The target is a DUF4019 domain-containing protein from unclassified Gemmatimonadaceae, possibly represented here by a single domain.

Target sequence: MRRPTLRRVLSIALLVAAAAACHRTAGGVEPGAAAPVVAVQQFLAAAKAQDIQAMGAVWGNAEKPMREFAPRQEYERRLLIMMCHLRHDESRIGGPQTGEAGRIVFRVDLTQGTKAVSANFTTVKNAGTGRWFVEDFDFPATRALCANPPANP

Starting minibinder sequence: SDEDLTEDERRERVLEIARRLERMPDDERVRVRTRDALGEPVEWTPEELKEYIYLTGRAPPEVEFLYPPEQ

Modelled complex:
Amino acid sequence: MRRPTLRRVLSIALLVAAAAACHRTAGGVEPGAAAPVVAVQQFLAAAKAQDIQAMGAVWGNAEKPMREFAPRQEYERRLLIMMCHLRHDESRIGGPQTGEAGRIVFRVDLTQGTKAVSANFTTVKNAGTGRWFVEDFDFPATRALCANPPANP
Amino acid sequence: SDEDLTEDERRERVLEIARRLERMPDDERVRVRTRDALGEPVEWTPEELKEYIYLTGRAPPEVEFLYPPEQ
């Protein structure tokens, strides 16, 4: 029979503090992320949380966020399809690789139950704001995670 | 490259690829090859690439259509 120690109490407090530190205002008013890996982290976290608004906030290209390319209903439907492809229990983001035209690419390992896939995620810096967006990910590599895709229009 | 194109030119490229995909025979052996930002090949079925184009409004660079040999 073990008694609680100061180490265990301290560990619990650190976990609470970490959660409080992640308490920052979600979404903010500015699309994109401050760094390429943060864009991927936010994109995957949003997909896991089934939060298409947060997911759309970091999806875009070098010129503008993707939500500016299509009517709201259409881009939201596209986000639902991507969310289906990216449903996961655990993710692991590899180190940055430099791609063409200033892109930064990350290999991401995703698991969903007994399924495991690896897919490259491409990020790009918006030229006007300097913020980073997920531009693309390996759609064929992630298909296995999406058993029941939303109906196509 | 897509960075060198205007938005109208990019849209025209996407429509051209989509139109070509619509005209392809319903043959399970047909593949499409593109390249990712690292220059590595990615192979698609025509249906996968159609869905991607629908999702993003864009086509990957360097689209190559791979047909089975004529029999």

All structures and effects described below come from computation, and none has been measured by experiment.

## Candidate 1: positions 37 and 51

The binder receives two substitutions, A to S at position 37 and E to A at position 51, and its predicted affinity is lower. In the starting design, loop residue A37 forms a backbone hydrogen bond with target E100, while E51, in the second helix, lies against target F139. Shortening E51 could remove cover from that aromatic ring, but the candidate has no reliable placement on the target, and the two effects cannot be separated. The starting design remains the baseline.

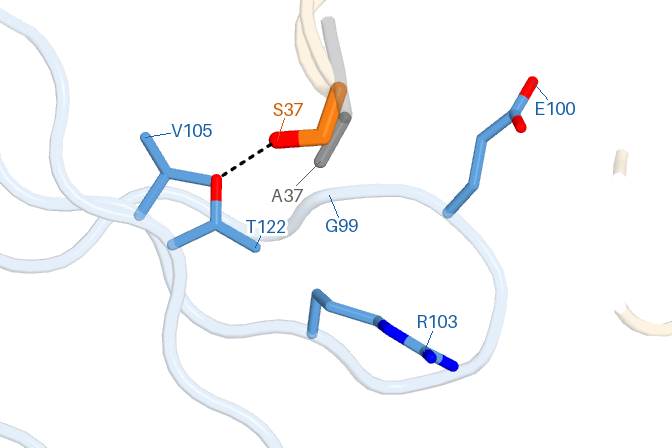
A to S at position 37 near target E100, R103, V105 and T122, with the old side chain in gray, the new one in orange and target residues in blue. Each close-up shows one of several predicted models, with close polar atoms joined by dashes; the discussion ignores those that don't recur across predictions.

## Candidate 2: positions 3 and 55

Combining E to Q at position 3 with L to V at position 55 is computed to be favorable. Residue 3, in the binder's N-terminal loop, loses its charge and shifts from target A101 to E100, a neighbor that an amide may suit better than an acid. In the second helix, V55 keeps the contacts with target I81 and F139 and exchanges R78 for M82. Binder A37 also trades its backbone hydrogen bond for contact with target V105. Either substitution could account for the gain, and both enter the baseline.

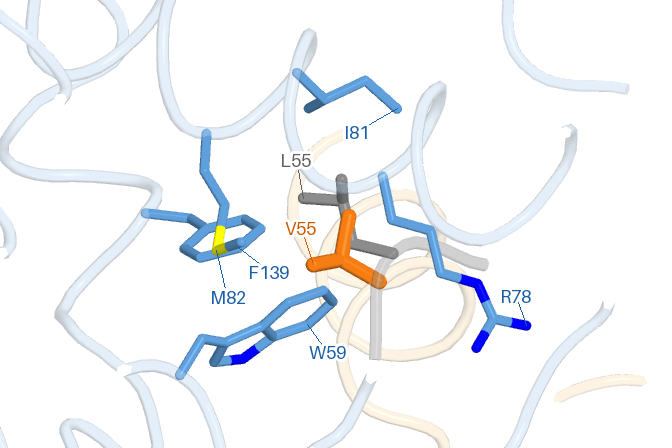
L to V at position 55, shown with target W59, R78, I81, M82 and F139.

## Candidate 3: position 36

A single substitution, D to L at position 36, is expected to hurt severely. Binder loop residue D36 lies near target D138, so removing its charge might seem to relieve a repulsion, yet no dependable complex is modelled with leucine. The contacts do not explain this result. One possibility is that the short, polar aspartate supports the shape of the loop. The baseline keeps D36.

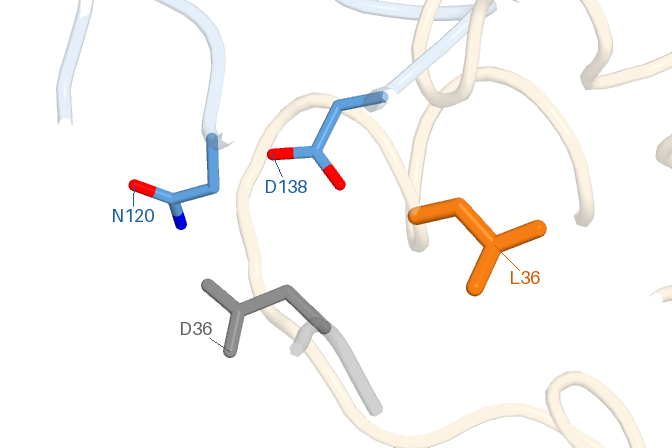
D to L at position 36, overlaid on the earlier design's pose beside target N120 and D138.

## Candidate 4: positions 36 and 38

With D to E at position 36 and L to Y at position 38, predicted affinity is far lower. Glutamate preserves the charge near target D138 but lengthens the side chain. Tyrosine puts a large ring where binder L38 rests against the target strand residues Q97 and V105. The resulting binding mode is uncertain. The loop may have little room for either enlargement, and neither is retained.

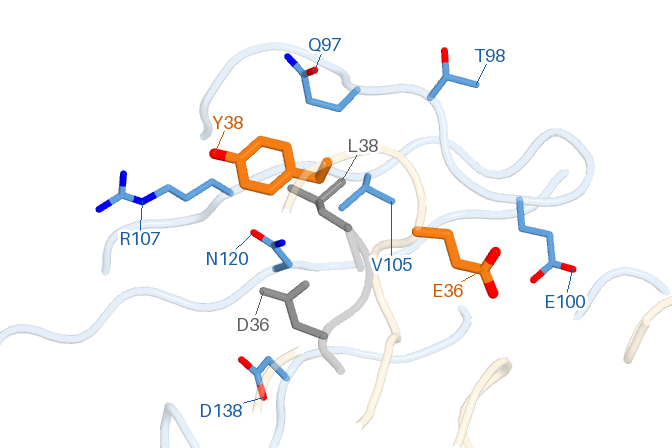
D to E at position 36 and L to Y at position 38, with target Q97, V105, N120 and D138 among the surrounding residues.

## Candidate 5: positions 38 and 58

Pairing L to Y at position 38 with R to A at position 58 gives a candidate that is far inferior by the score. R58, in the loop after the binder's second helix, forms a salt bridge with target E135 that alanine cannot make. Once more the binder finds no well-defined position. Y38 is shared with the previous candidate and so falls under suspicion, although the missing arginine could be sufficient. The baseline is unchanged.

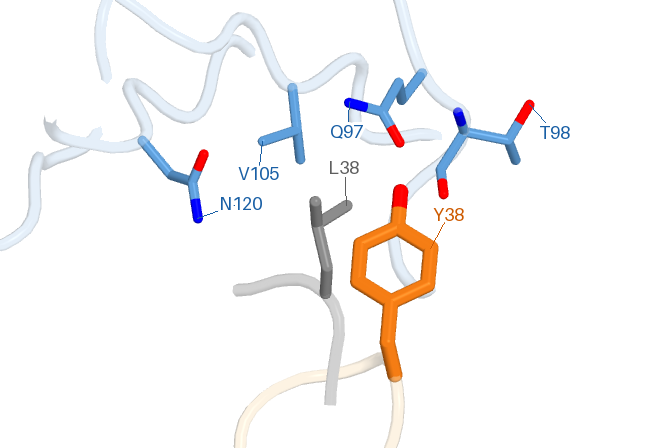
L to Y at position 38, superposed on the earlier design's pose near target Q97, T98, V105 and N120.

## Candidate 6: positions 36 and 37

The substitutions D to Y at position 36 and A to F at position 37 are computed to be strongly unfavorable. Aromatic rings replace the small binder residues beside target D138 and V105, and no trustworthy arrangement of the complex emerges. Crowding is plausible but cannot be confirmed. Every replacement of D36, whether aliphatic, acidic or aromatic, has so far accompanied a large loss, and the baseline stands.

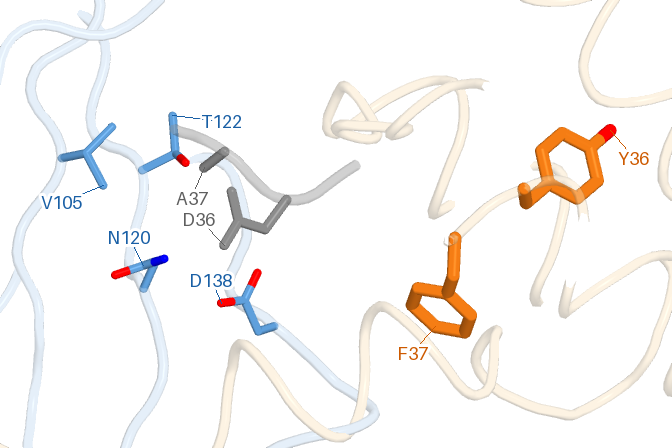
D to Y at position 36 and A to F at position 37, laid onto the earlier design's pose with target V105, N120, T122 and D138.

## Candidate 7: positions 3 and 52

Predicted affinity is higher after Q to D at position 3 and Y to K at position 52. In the binder's second helix, Y52 hydrogen-bonds to target D136 and touches F139. K52 turns the former interaction into a salt bridge, adds a hydrogen bond to the backbone of target F137 and still lies against F139. Lysine suits such a site because a hydrocarbon stem carries its charged tip.

Binder D3 leaves target E100 and pairs with R103, although it also approaches the like-charged E135. Elsewhere, binder R10 gains a salt bridge with target E63, and A37 recovers its backbone hydrogen bond. Better charge complementarity is a reasonable explanation, though the credit cannot be divided. Both substitutions are carried forward.

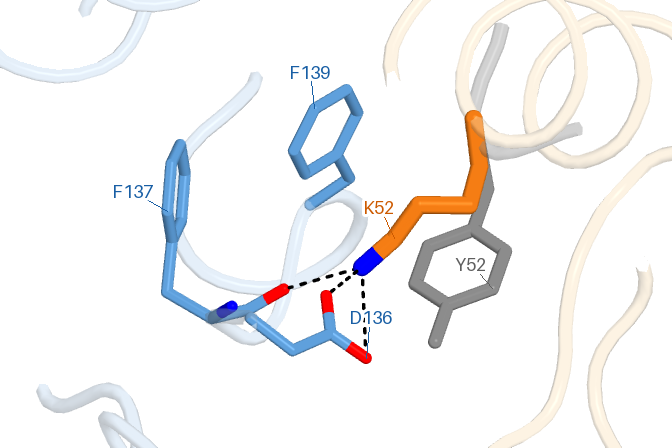
Y to K at position 52 beside target D136, F137 and F139.

## Candidate 8: position 55

On its own, V to L at position 55 is expected to help. The restored leucine keeps the contacts with target I81, M82 and F139, gives up W59 and reaches R78. Its extra length probably fills this largely hydrophobic site better. The surroundings adjust as well: binder T56 meets target F139 as W44 leaves it, E51 takes over the salt bridge to target R143 from E48, and R35 pairs with target E100.

L55 joins the baseline. This result suggests that the gain in candidate 2 may have come from position 3, although the background has since changed.

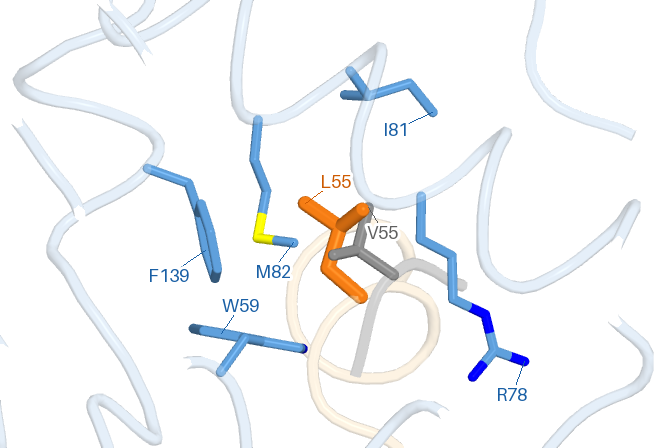
V to L at position 55 among target W59, R78, I81, M82 and F139.

## Candidate 9: positions 37 and 55

Introducing A to F at position 37 and L to R at position 55 lowers predicted affinity sharply. The computation yields no credible docked structure, so any explanation rests on the baseline. There, arginine would bring a positive charge among target I81, M82 and F139 and close to R78, while phenylalanine would add bulk where binder A37 meets target T122. Either could be disruptive, and both are discarded.

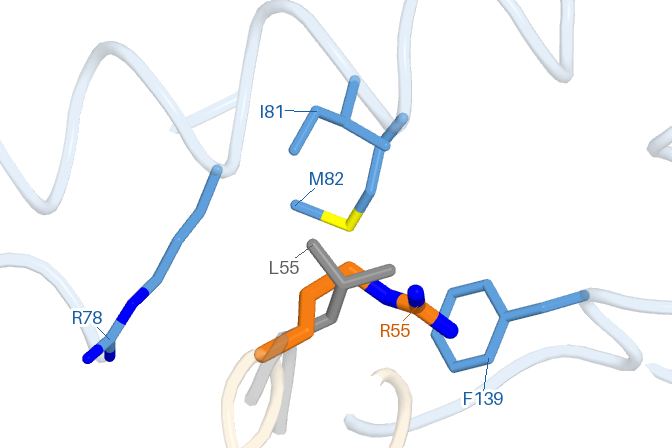
L to R at position 55, overlaid on the earlier design's pose with target R78, I81, M82 and F139.

## Candidate 10: positions 7 and 54

The candidate with E to A at position 7 and Y to W at position 54 is inferior by the score. E7, in the binder's first helix, only grazes target K64, and alanine makes no persistent contact. W54 preserves the tyrosine's hydrogen bond to target E74 and its backbone hydrogen bond to R78, while extending to R77, I81 and N152. However, neighboring binder L55 loses target M82. The larger ring may disturb the seating of the helix, though its effect is not isolated. The baseline retains E7 and Y54.

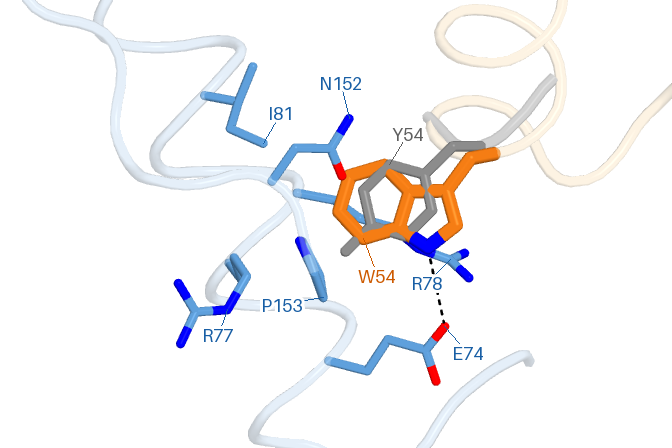
Y to W at position 54, surrounded by target E74, R77, R78, I81, N152 and P153.

## Candidate 11: positions 7 and 10

Substituting E to M at position 7 and R to N at position 10 leaves predicted affinity essentially unchanged. M7 brushes target K64 as lightly as glutamate does, and N10 gives up the salt bridge with target E63. Binder D4 replaces D3 as the partner of target R103, and E48 regains R143. The first helix therefore appears peripheral, or its loss is offset by these rearrangements. The baseline is kept.

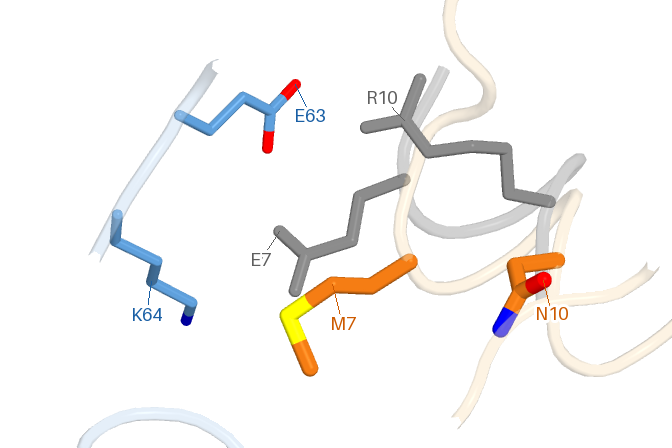
E to M at position 7 and R to N at position 10, shown with target E63 and K64.

## Candidate 12: positions 51 and 54

Together, E to Y at position 51 and Y to D at position 54 are expected to hurt greatly. Binder Y51 contacts target R78 and I81 but forfeits the salt bridge with R143. D54 gains a salt bridge to target R78 and keeps the backbone hydrogen bond, yet loses E74 and P153. The new charge pair evidently does not make up for the combined loss of an aromatic surface and the original polar interactions. Neither substitution is adopted.

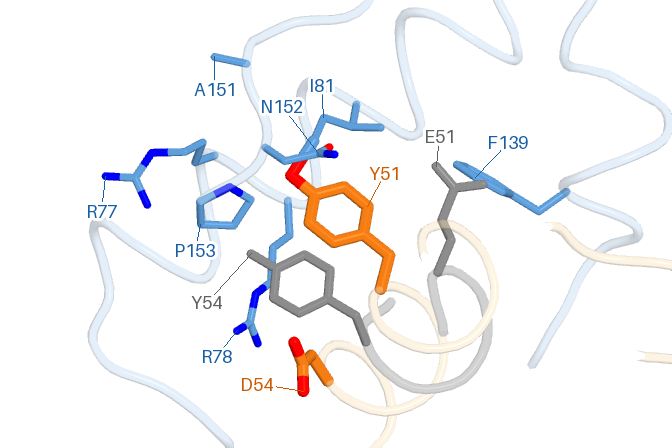
E to Y at position 51 and Y to D at position 54 near target R77, R78, I81, F139 and P153.

## Candidate 13: positions 37 and 48

The combination of A to G at position 37 and E to D at position 48 is superior by the score. In the binder's second helix, D48 stays against target P140 and forms a salt bridge with R143, which binder E51 also engages. The shorter acid may be better placed for this pairing.

G37 has no lasting target contact, so the backbone hydrogen bond to E100 appears dispensable here. Binder R33 now pairs with target E100 in place of R35, which lies near the like-charged R103. Glycine may let the loop relax, but its contribution cannot be separated from that of D48. Both enter the baseline.

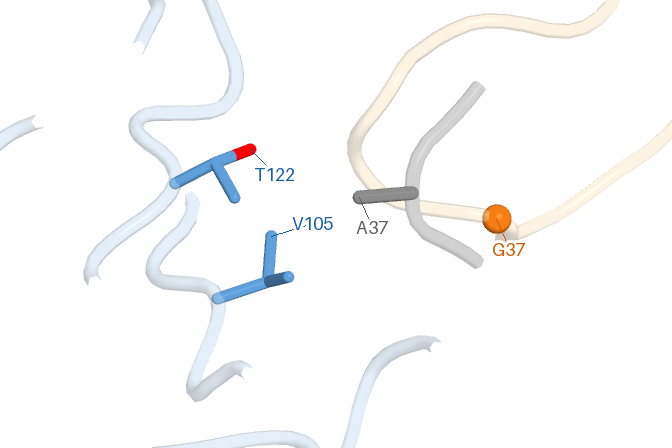
A to G at position 37 beside target V105 and T122.

## Candidate 14: positions 35 and 58

Predicted affinity falls steeply with R to L at position 35 and R to F at position 58. Both binder arginines lie near target R103, but they also adjoin the acidic stretch at E135 and D136. L35 still touches these acids without offering a complementary charge, and F58 abandons the E135 salt bridge for contact with target M66. Binder E51 and Y54 also lose target F139 and P153, respectively. Attraction to the acids may outweigh repulsion from R103. The baseline keeps both arginines.

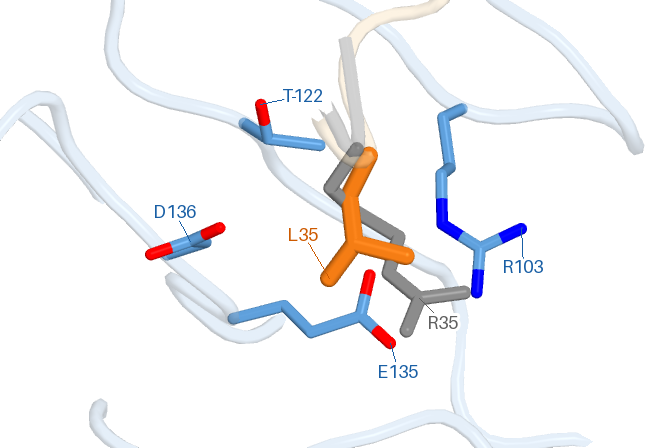
R to L at position 35, shown with target R103, T122, E135 and D136.

## Candidate 15: positions 38 and 52

The pair L to Q at position 38 and K to N at position 52 is computed to be about neutral. Binder Q38 exchanges contact with target Q97 and V105 for a hydrogen bond to the T98 backbone. N52 loses the salt bridge and the bond to target F137, but hydrogen-bonds to D136 and remains against F139. Binder L55 gains a backbone hydrogen bond with target W59. These polar interactions may compensate for those lost, suggesting some latitude at both positions. The baseline does not change.

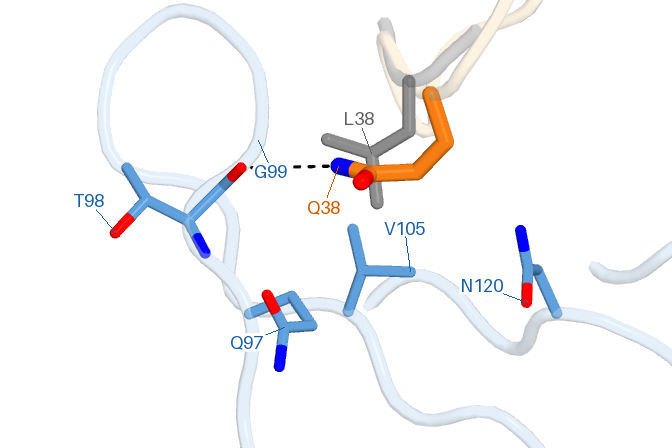
L to Q at position 38 near target Q97, T98, G99, V105 and N120.

## Candidate 16: positions 51 and 54

With E to R at position 51 and Y to R at position 54, the design is far inferior by the score. Binder R51 loses target F139 and R143 and touches I81 instead. R54 retains only the backbone hydrogen bond to target R78. The whole binder shifts, and its R33 parts from target E100. Added positive charge near target R78 and R143 is a likely cost, as is the missing tyrosine ring, a loss shared with candidate 12. Both substitutions are rejected.

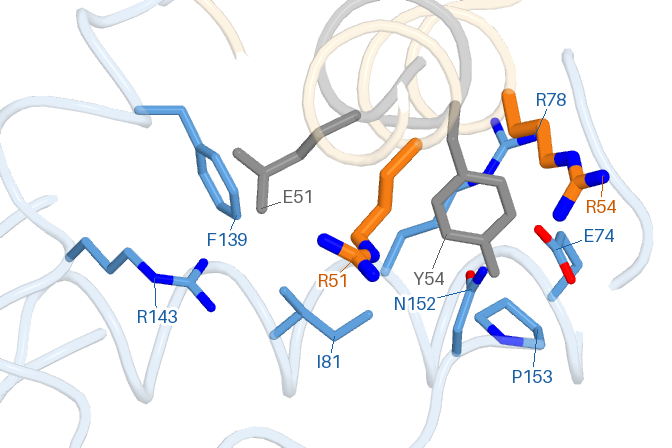
E to R at position 51 and Y to R at position 54, with target E74, R78, I81, F139 and R143 among the residues drawn.

## The resulting design and the target's preferences

The best design overall is candidate 13. It differs from the start by E to D at position 3, A to G at position 37, E to D at position 48 and Y to K at position 52. Its predicted affinity is far higher than that of the starting design, and its interface is modelled with confidence.

Final sequence: SDDDLTEDERRERVLEIARRLERMPDDERVRVRTRDGLGEPVEWTPEDLKEKIYLTGRAPPEVEFLYPPEQ

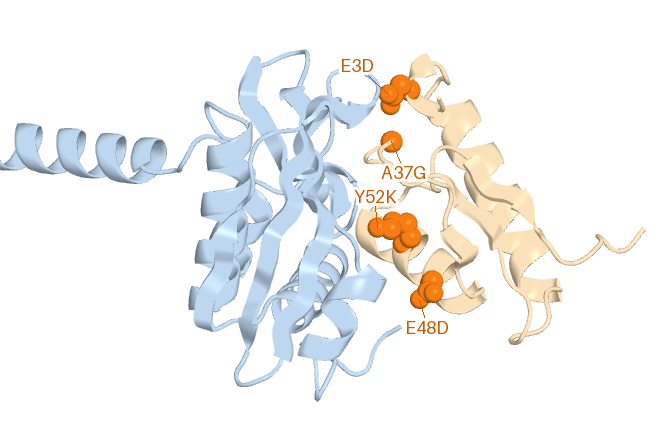
The whole final complex, with the target in pale blue, the binder in pale orange and the side chains that differ from the start as orange spheres.

The predictions favor an interface centered on the binder's second helix. Position 55 suits an aliphatic residue against target I81, M82 and F139, with leucine preferred to valine in the one direct comparison. Position 54 suits tyrosine, which lies along target R78 and hydrogen-bonds to E74. Around this core, the favored pattern is acids at positions 48 and 51 facing target R143, lysine or possibly asparagine at position 52 facing D136, and arginines at positions 35 and 58 near E135.

In the loop that meets the target's strands, the predictions favor aspartate at position 36, which in the final model hydrogen-bonds to target N120, a small residue at 37, and leucine or glutamine at 38. An acid near position 3 can pair with target R103, while positions 7 and 10 appear more permissive. The clearest single change to avoid is leucine in place of D36. On the evidence of paired substitutions, the predictions also disfavor aromatic rings at positions 36 to 38, charged residues at 54 or 55, and removal of the charges at 51 and 58.